# Single side-chain changes in a nanobody modelled against a cucurbit pectinesterase inhibitor domain

Target sequence: MISSNLNFGVFLFGFLLSNNVIPLNADTILSNIDTLASNICPQTSNPSFCASILENANNIDLKALIAYSLKLAHTNAGKSMTLAKALAVLTTNTLLKKQYLFCFENYDEAMCDIEKAKNDLVFGDYSGVNLAISDAMMIADDCHDSFKQPLKDMSLLPNNTKMLKDIYSIILVISSILPKNI

Starting nanobody sequence: QVQLQESGGGLVQAGDSLRLSCAASGRTDDIVLTGWFRQAPGKEREFVAGIFPSGGMTHYADFVKGRFTISRDNVKNTVYLQMNSLKPEDTAVYYCAAVAYYSSGSPDNLVDYWGQGTQVTVSS

Computed backbone of the complex, before any changes:
């Protein structure tokens, strides 16, 4: 639906909107949850989900919001990895088993990206967080794309994958507006 | 750590029934799939039946053909395999197996926990 030019322009415009709020540092860029939600969530893949995450975190510290979202992503990716493994154990169809094993390996790799992002966050490397979660987003697409030709028992994985991608989107938006440290 | 303890195996005649039990202990909250595998002499271990603890979804190997039923007692953390209309070709060691959340597995070792196995022998 949205062209690459519109996505690029929206991303750049969103970054400029964040800079129009002139804070002393990233931790004070937004003064309350409603202001934070109105500045961040429209740029995410699921604005209503984003708003609920910010309310549940109940914290305006952007670093803390990334940490909270990384914890959610880690839990969801681990759940998805385990589900793919369980489905591979259950299935006797050779092709379907290979597809579940492919997704298991992809989610295992995504767990590594999330762990790297958690470490990068500890050191204040927000560009590192963004890069690691961008890679995890691509990995989620690879597993999802393997099931574009629907198989009867894959309904649980697509739902988990969508939620995971929505969590990643929050992390990507927030990590892009924090100051880049070198 | 999860421990799986099977019971209920034995010697029976063709056409008889047996009920296997698998009691799980330890960190059972991490289990997302419990099931049964079997291994006949000289053959590879093969999947028989599995059940998801939350929601009760069940899966069966094609050779079961409705003769076996897997079920779970959520209170006792125990999974049962009811085996009806037993045939001599069902003779095997039956293993309880569990897949756990947040385990580092490999494609070659998808089952996280195995029981010690229980012998089922079906005489003609």

The target was a pectinesterase inhibitor domain-containing protein from Cucumis, and the binder was a nanobody (VHH) of 124 residues. Both chains are numbered sequentially, so nanobody positions do not follow a standard antibody scheme.

The site was almost entirely helical. One stretch of the target, from G78 to L90, presented the lysines K79 and K85 among mostly nonpolar residues such as M81, L83, A86, L87 and V89. A second, from L101 to E115, combined hydrophobic side chains with the acids E105, D108 and E115, and a loop contributed L156.

All structures and binding effects described here were calculated, and experiments would be needed to confirm them. Each design made one change to the working design, meaning the best sequence found up to that point, and was compared with it. The starting nanobody, which the modelling could not place reliably on the target, was the first to fill that role.

## P107W

The first design replaced the proline at CDR3 position 107 with tryptophan. Without a reliable starting pose, the proline had no assignable contacts. The change was predicted to be damaging and was not kept. The variant's position on the target was also uncertain, leaving no structural explanation for the result.

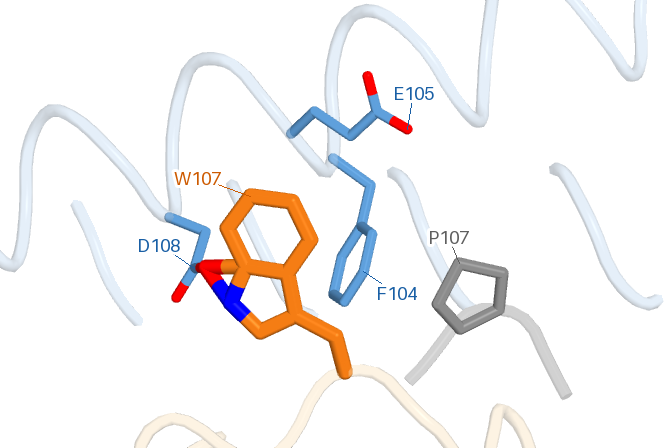
P107W near target F104, E105 and D108, with the old binder laid onto the new pose; in all close-ups the old side chain is gray, the new one orange and the target's residues blue. Dashes in these pictures mark polar contacts in a single prediction; the text follows the consensus of the predictions, so the two can differ.

## L110F in the starting sequence

Binder L110, also in CDR3 and likewise without known partners, was changed to phenylalanine. The predicted effect was negative, and the leucine stayed. An aromatic ring preserved hydrophobic character while adding bulk and rigidity, but with no dependable pose for either sequence, the cause could not be traced to a contact.

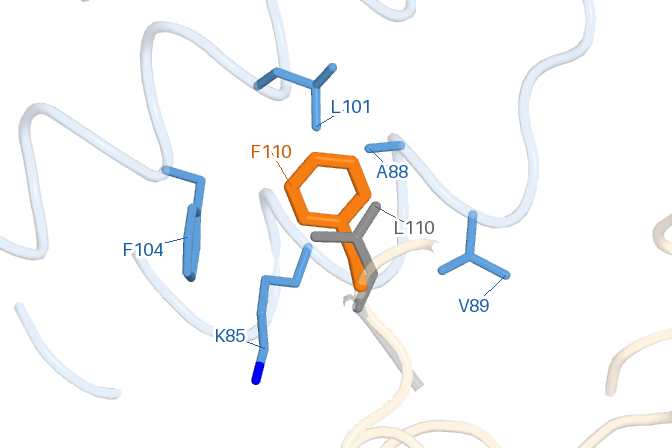
L110F in the starting sequence, with target K85, A88, V89, L101 and F104.

## L110R

The same leucine, its contacts still undefined, was next replaced by the long, positively charged side chain of arginine. This too was predicted to be damaging, and the starting sequence remained the working design. No credible pose emerged to show why.

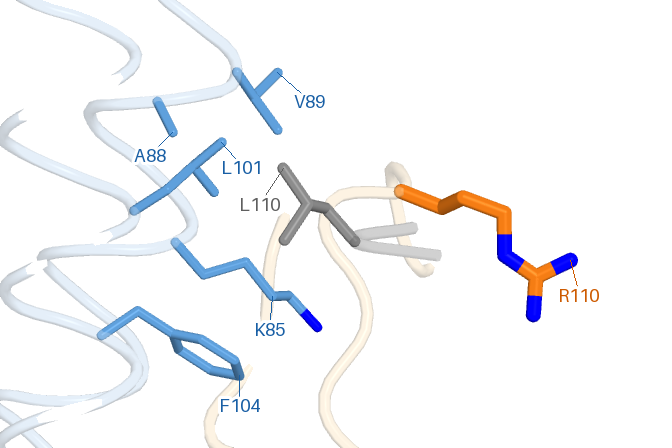
L110R, with target K85, A88, V89, L101 and F104.

## G105R

Arginine was then placed at CDR3 position 105, where the original glycine had no side chain and no established contacts. The change was predicted to be advantageous, and this sequence became the working design.

The nanobody now adopted a credible pose, in which its R105 lay against target M81 and D108 and formed a salt bridge with D108. Arginine can rest its hydrocarbon stem on a methionine while its charged tip pairs with a carboxylate. That combination probably gave the loop an anchor that glycine could not supply.

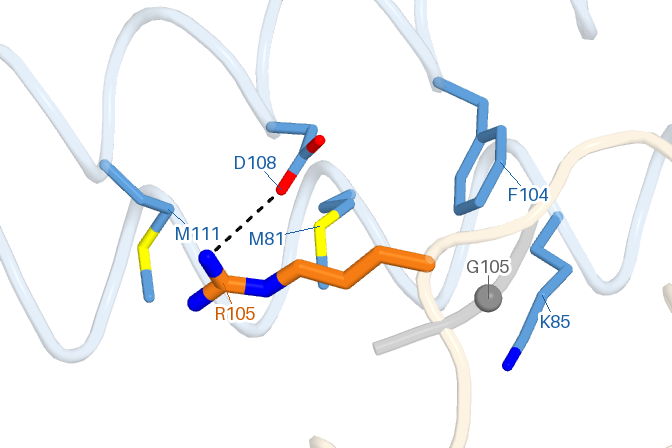
G105R, with target M81, K85, F104, D108 and M111.

## Y101R

In the newly defined complex, binder Y101 in CDR3 rested on target K79 and T82. Changing it to arginine had a negative predicted effect, so the tyrosine was retained. The variant could no longer be placed with confidence. A tyrosine ring offers a broad face to the aliphatic part of a lysine, whereas arginine would have removed that face and may have brought a repelling charge close to K79.

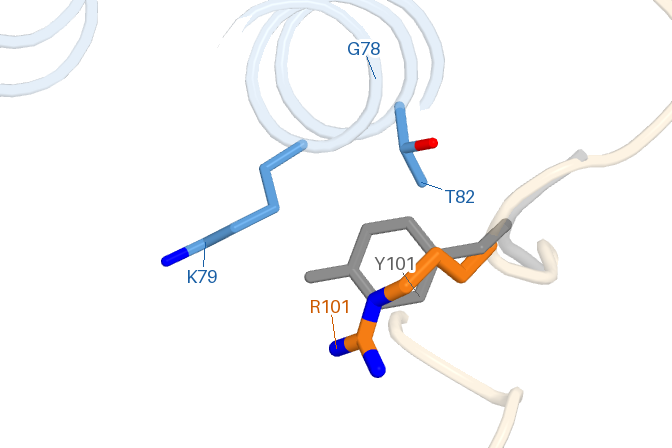
Y101R, with target G78, K79 and T82.

## R105V

Binder R105, which contacted target M81 and paired with D108, was shortened to valine. The predicted effect was strongly negative, and the working design kept its arginine. With valine, as with the original glycine, no reliable pose was found. The three residues together suggested that merely having a side chain here was insufficient, and that reach and positive charge toward D108 were what mattered.

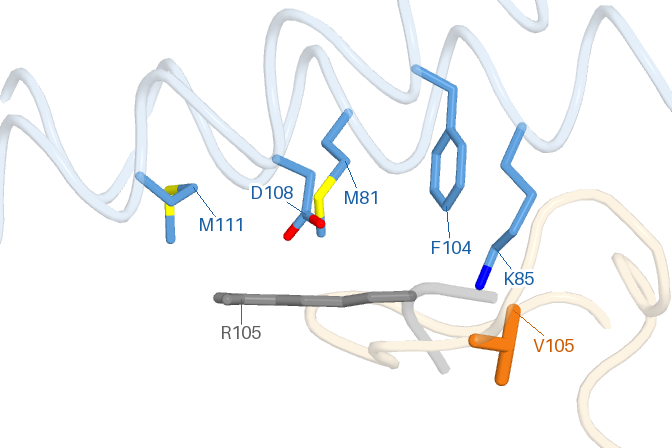
R105V, with target M81, K85, F104, D108 and M111.

## V99E

Binder V99, near the beginning of CDR3, sat against target K85 and A86. Its replacement by glutamate was predicted to be severely damaging and was discarded. The complex lost its defined pose. Although a nearby lysine might seem to invite an acid, the valine probably occupied a close, nonpolar space, where the cost of stripping water from a carboxylate would outweigh any attraction to K85.

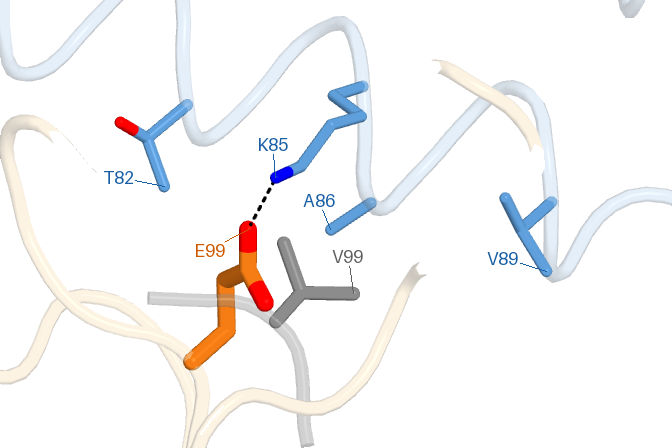
V99E, with target T82, K85, A86 and V89.

## P107R

With R105 in place, binder P107 lay against target F104, and this design changed the proline to arginine. The predicted effect was positive, so R107 joined R105 in the working design.

The new side chain contacted target E105 in place of F104 and made a salt bridge with it. A second acid on this helix was thus paired with a basic residue, which plausibly accounted for the gain. Tryptophan could not have formed such a pair, although it had been tried before G105R and so was not a direct comparison.

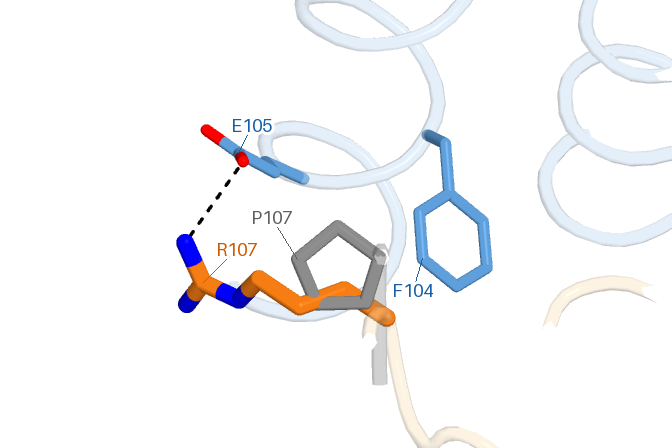
P107R, with target F104 and E105.

## F52L

In CDR2, binder F52 touched target A86 and L90. Substituting the smaller leucine was predicted to be tolerated, with essentially no net change, and the working design continued with phenylalanine.

The leucine kept only the contact with L90, and the surrounding interface shifted. Binder F47, M57 and H59 gained packing against target T92, L90 and T91, respectively. Meanwhile, binder L33 lost its contact with L90, H59 lost a hydrogen bond to the L90 backbone, and S103 lost one to K85. These gains and losses may have roughly cancelled.

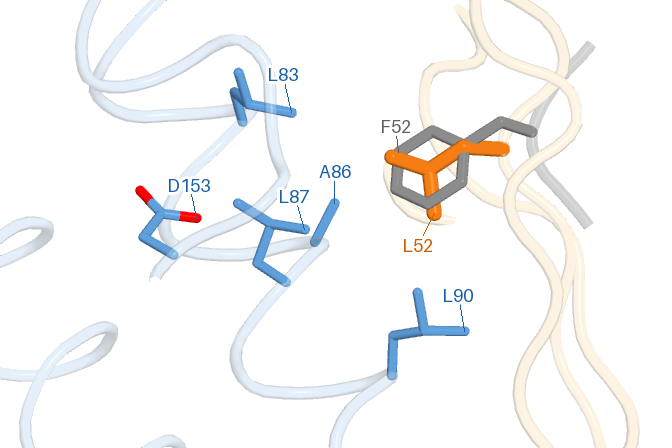
F52L, with target L83, A86, L87, L90 and D153.

## L110F with R105 and R107 present

Phenylalanine was tried again at binder position 110, where the leucine could now be seen nestling among target K85, V89 and L101. The change was predicted to be highly damaging and was not adopted. The variant had no trustworthy pose. Since the leucine met both helical stretches at once, it probably filled a confined space poorly suited to a flat, rigid ring.

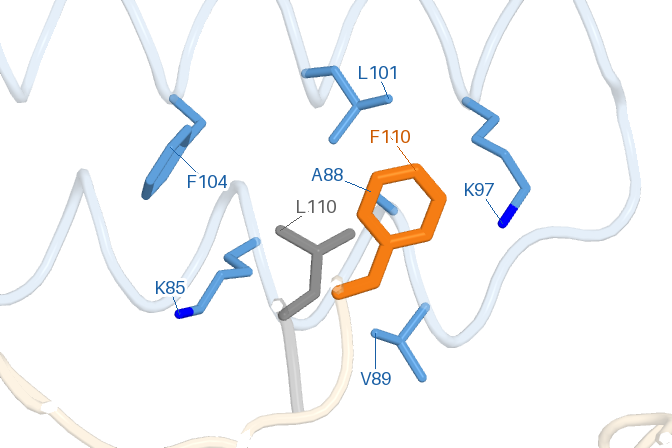
L110F in the design carrying R105 and R107, with target K85, A88, V89, K97, L101 and F104.

## L110W

Tryptophan was then substituted for the same leucine, which bridged target K85, V89 and L101. Here the predicted effect was again strongly negative, and L110 was preserved. Confidence in the pose was lost as well. Phenylalanine, tryptophan and arginine had all fared worse than leucine, consistent with a hollow that suited a compact aliphatic group better than a larger or charged one.

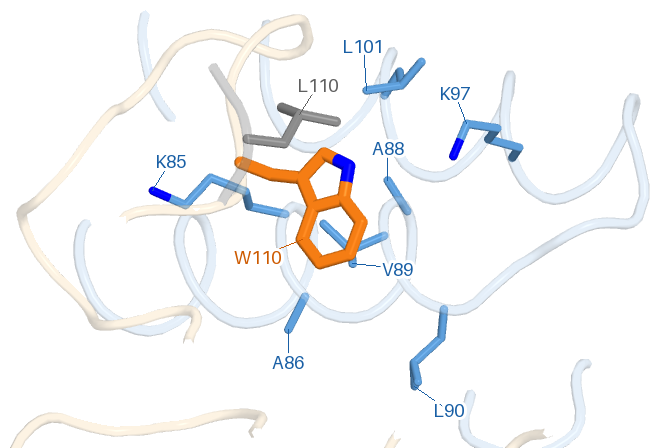
L110W laid onto the earlier design's pose, with target K85, A86, A88, V89, L90, K97 and L101.

## S103G

Binder S103 in CDR3 formed a hydrogen bond with target K85, and this design reduced it to glycine. Removing the side chain was predicted to be advantageous, and G103 was carried forward with both arginines.

The glycine only grazed K85, while binder R105 regained packing against target D108, a contact it had shown when first introduced. Glycine permits backbone angles that serine disfavors, so the loop may have settled more comfortably around its arginine anchor. An exposed hydrogen bond, competing with water, may have been worth less than that freedom.

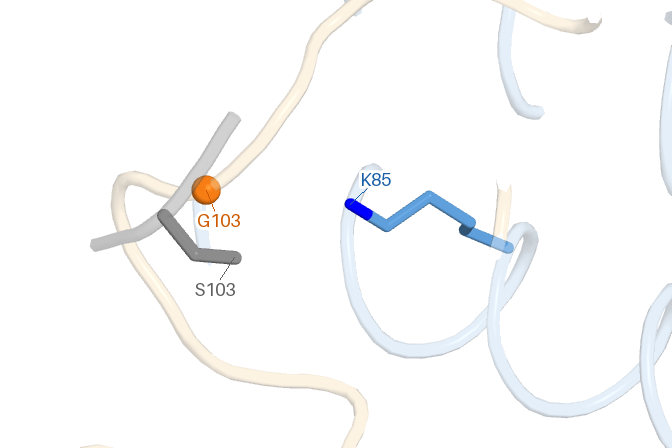
S103G, with target K85.

## A100V

Binder A100 in CDR3, which only brushed target T82 and K85, was enlarged to valine. The change was predicted to be tolerated but brought no clear benefit, and alanine remained in the working design.

Valine made the same marginal contacts. The neighboring binder Y101 gave up its packing on target T82, gaining contact with G78 and a hydrogen bond to the backbone of T75. The extra bulk thus seemed to reposition the tyrosine without adding useful surface of its own.

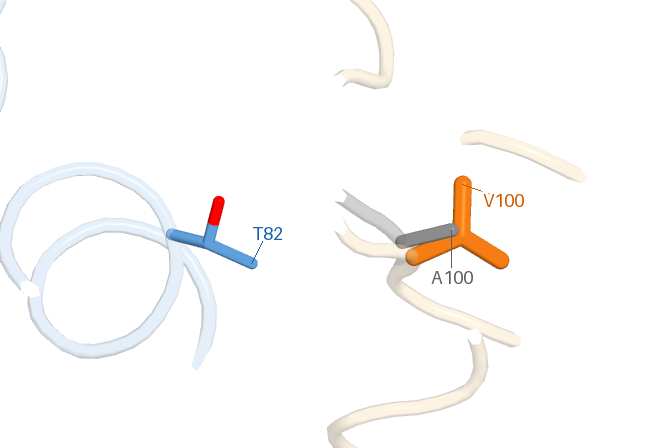
A100V, with target T82.

## L33Y

In CDR1, binder L33 packed against target A86, V89 and L90. Tyrosine at this position was predicted to be very damaging, and the change was dropped. The new residue touched the same target residues, so the contacts alone did not explain the large loss. Crowding by the ring, or burial of its hydroxyl against a nonpolar patch, may have been responsible.

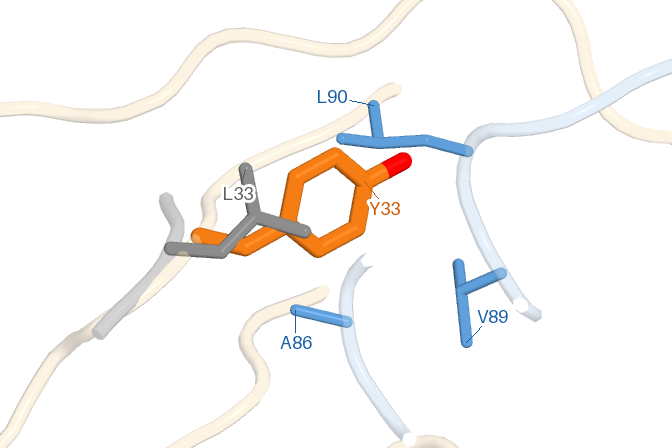
L33Y, with target A86, V89 and L90.

## F52H

Binder F52, which in the current working design lay on target L83, L87 and L90, was changed to histidine. The predicted effect was negative, and phenylalanine was kept.

Histidine made only glancing contact with target L90 and D153, and binder V111 lost its packing on V89. Because leucine had been tolerated here, albeit in an earlier design, hydrophobicity appeared to matter more than aromaticity. A polar imidazole was probably a poor partner for a cluster of leucines.

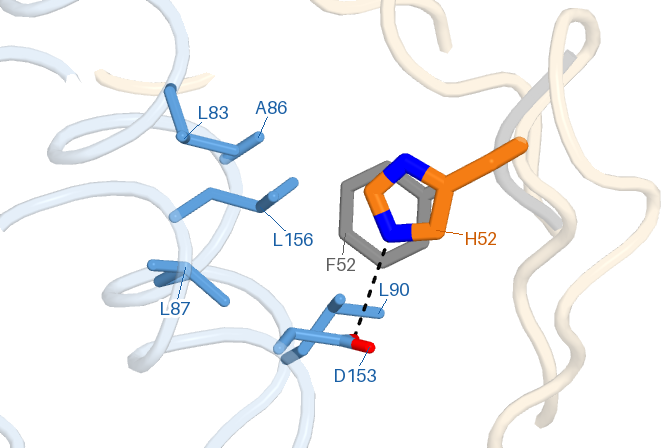
F52H, with target L83, A86, L87, L90, D153 and L156.

## The resulting design

The best design overall combined G105R, P107R and S103G, all in CDR3. It was predicted to bind far better than the starting nanobody, although confidence in its modelled interface was only moderate.

Final sequence: QVQLQESGGGLVQAGDSLRLSCAASGRTDDIVLTGWFRQAPGKEREFVAGIFPSGGMTHYADFVKGRFTISRDNVKNTVYLQMNSLKPEDTAVYYCAAVAYYGSRSRDNLVDYWGQGTQVTVSS

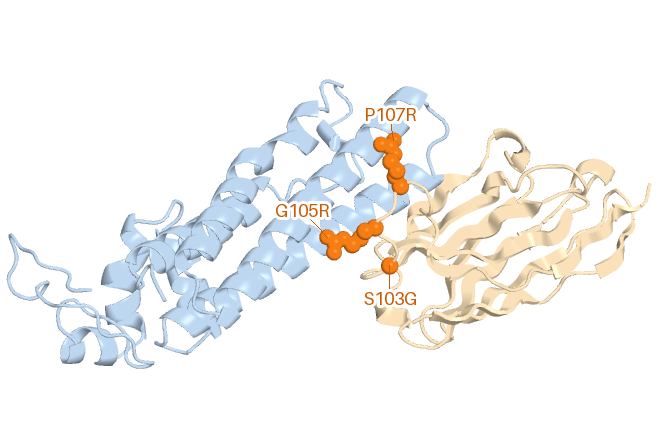
The whole final complex, with the target pale blue, the binder pale orange and the side chains that differ from the start shown as orange spheres.

## What the predictions favor against this target

The predictions favored long, basic side chains facing the target's acidic helix. In the final model, binder R105 formed salt bridges with target D108 and E115, hydrogen-bonded to the D108 backbone and lay on M81. Binder R107 paired with target E105 and packed on L101. Glycine was preferred to serine at binder position 103, while target K85 was still engaged by the backbone of binder S104 and by a salt bridge from binder D112.

The rest of the interface called mainly for well-fitted hydrophobic groups. Compact aliphatic residues at binder positions 33, 99 and 110 covered the patch formed by target K85, A86, V89, L90 and L101. Position 52 suited phenylalanine or leucine beside target L90, and position 101 suited tyrosine against K79 and T82, whereas position 100 accepted alanine or valine. Binder V32, F37, F47, M57, H59 and V111 added packing, but their preferences were not tested.

The changes to avoid, according to these predictions, were aromatic bulk at binder positions 33 and 110, an acid at 99, arginine at 101 or 110, histidine at 52, tryptophan at 107 and a short, uncharged residue at 105. Added charge was favored only where it could reach the target's acids without displacing a key hydrophobic side chain.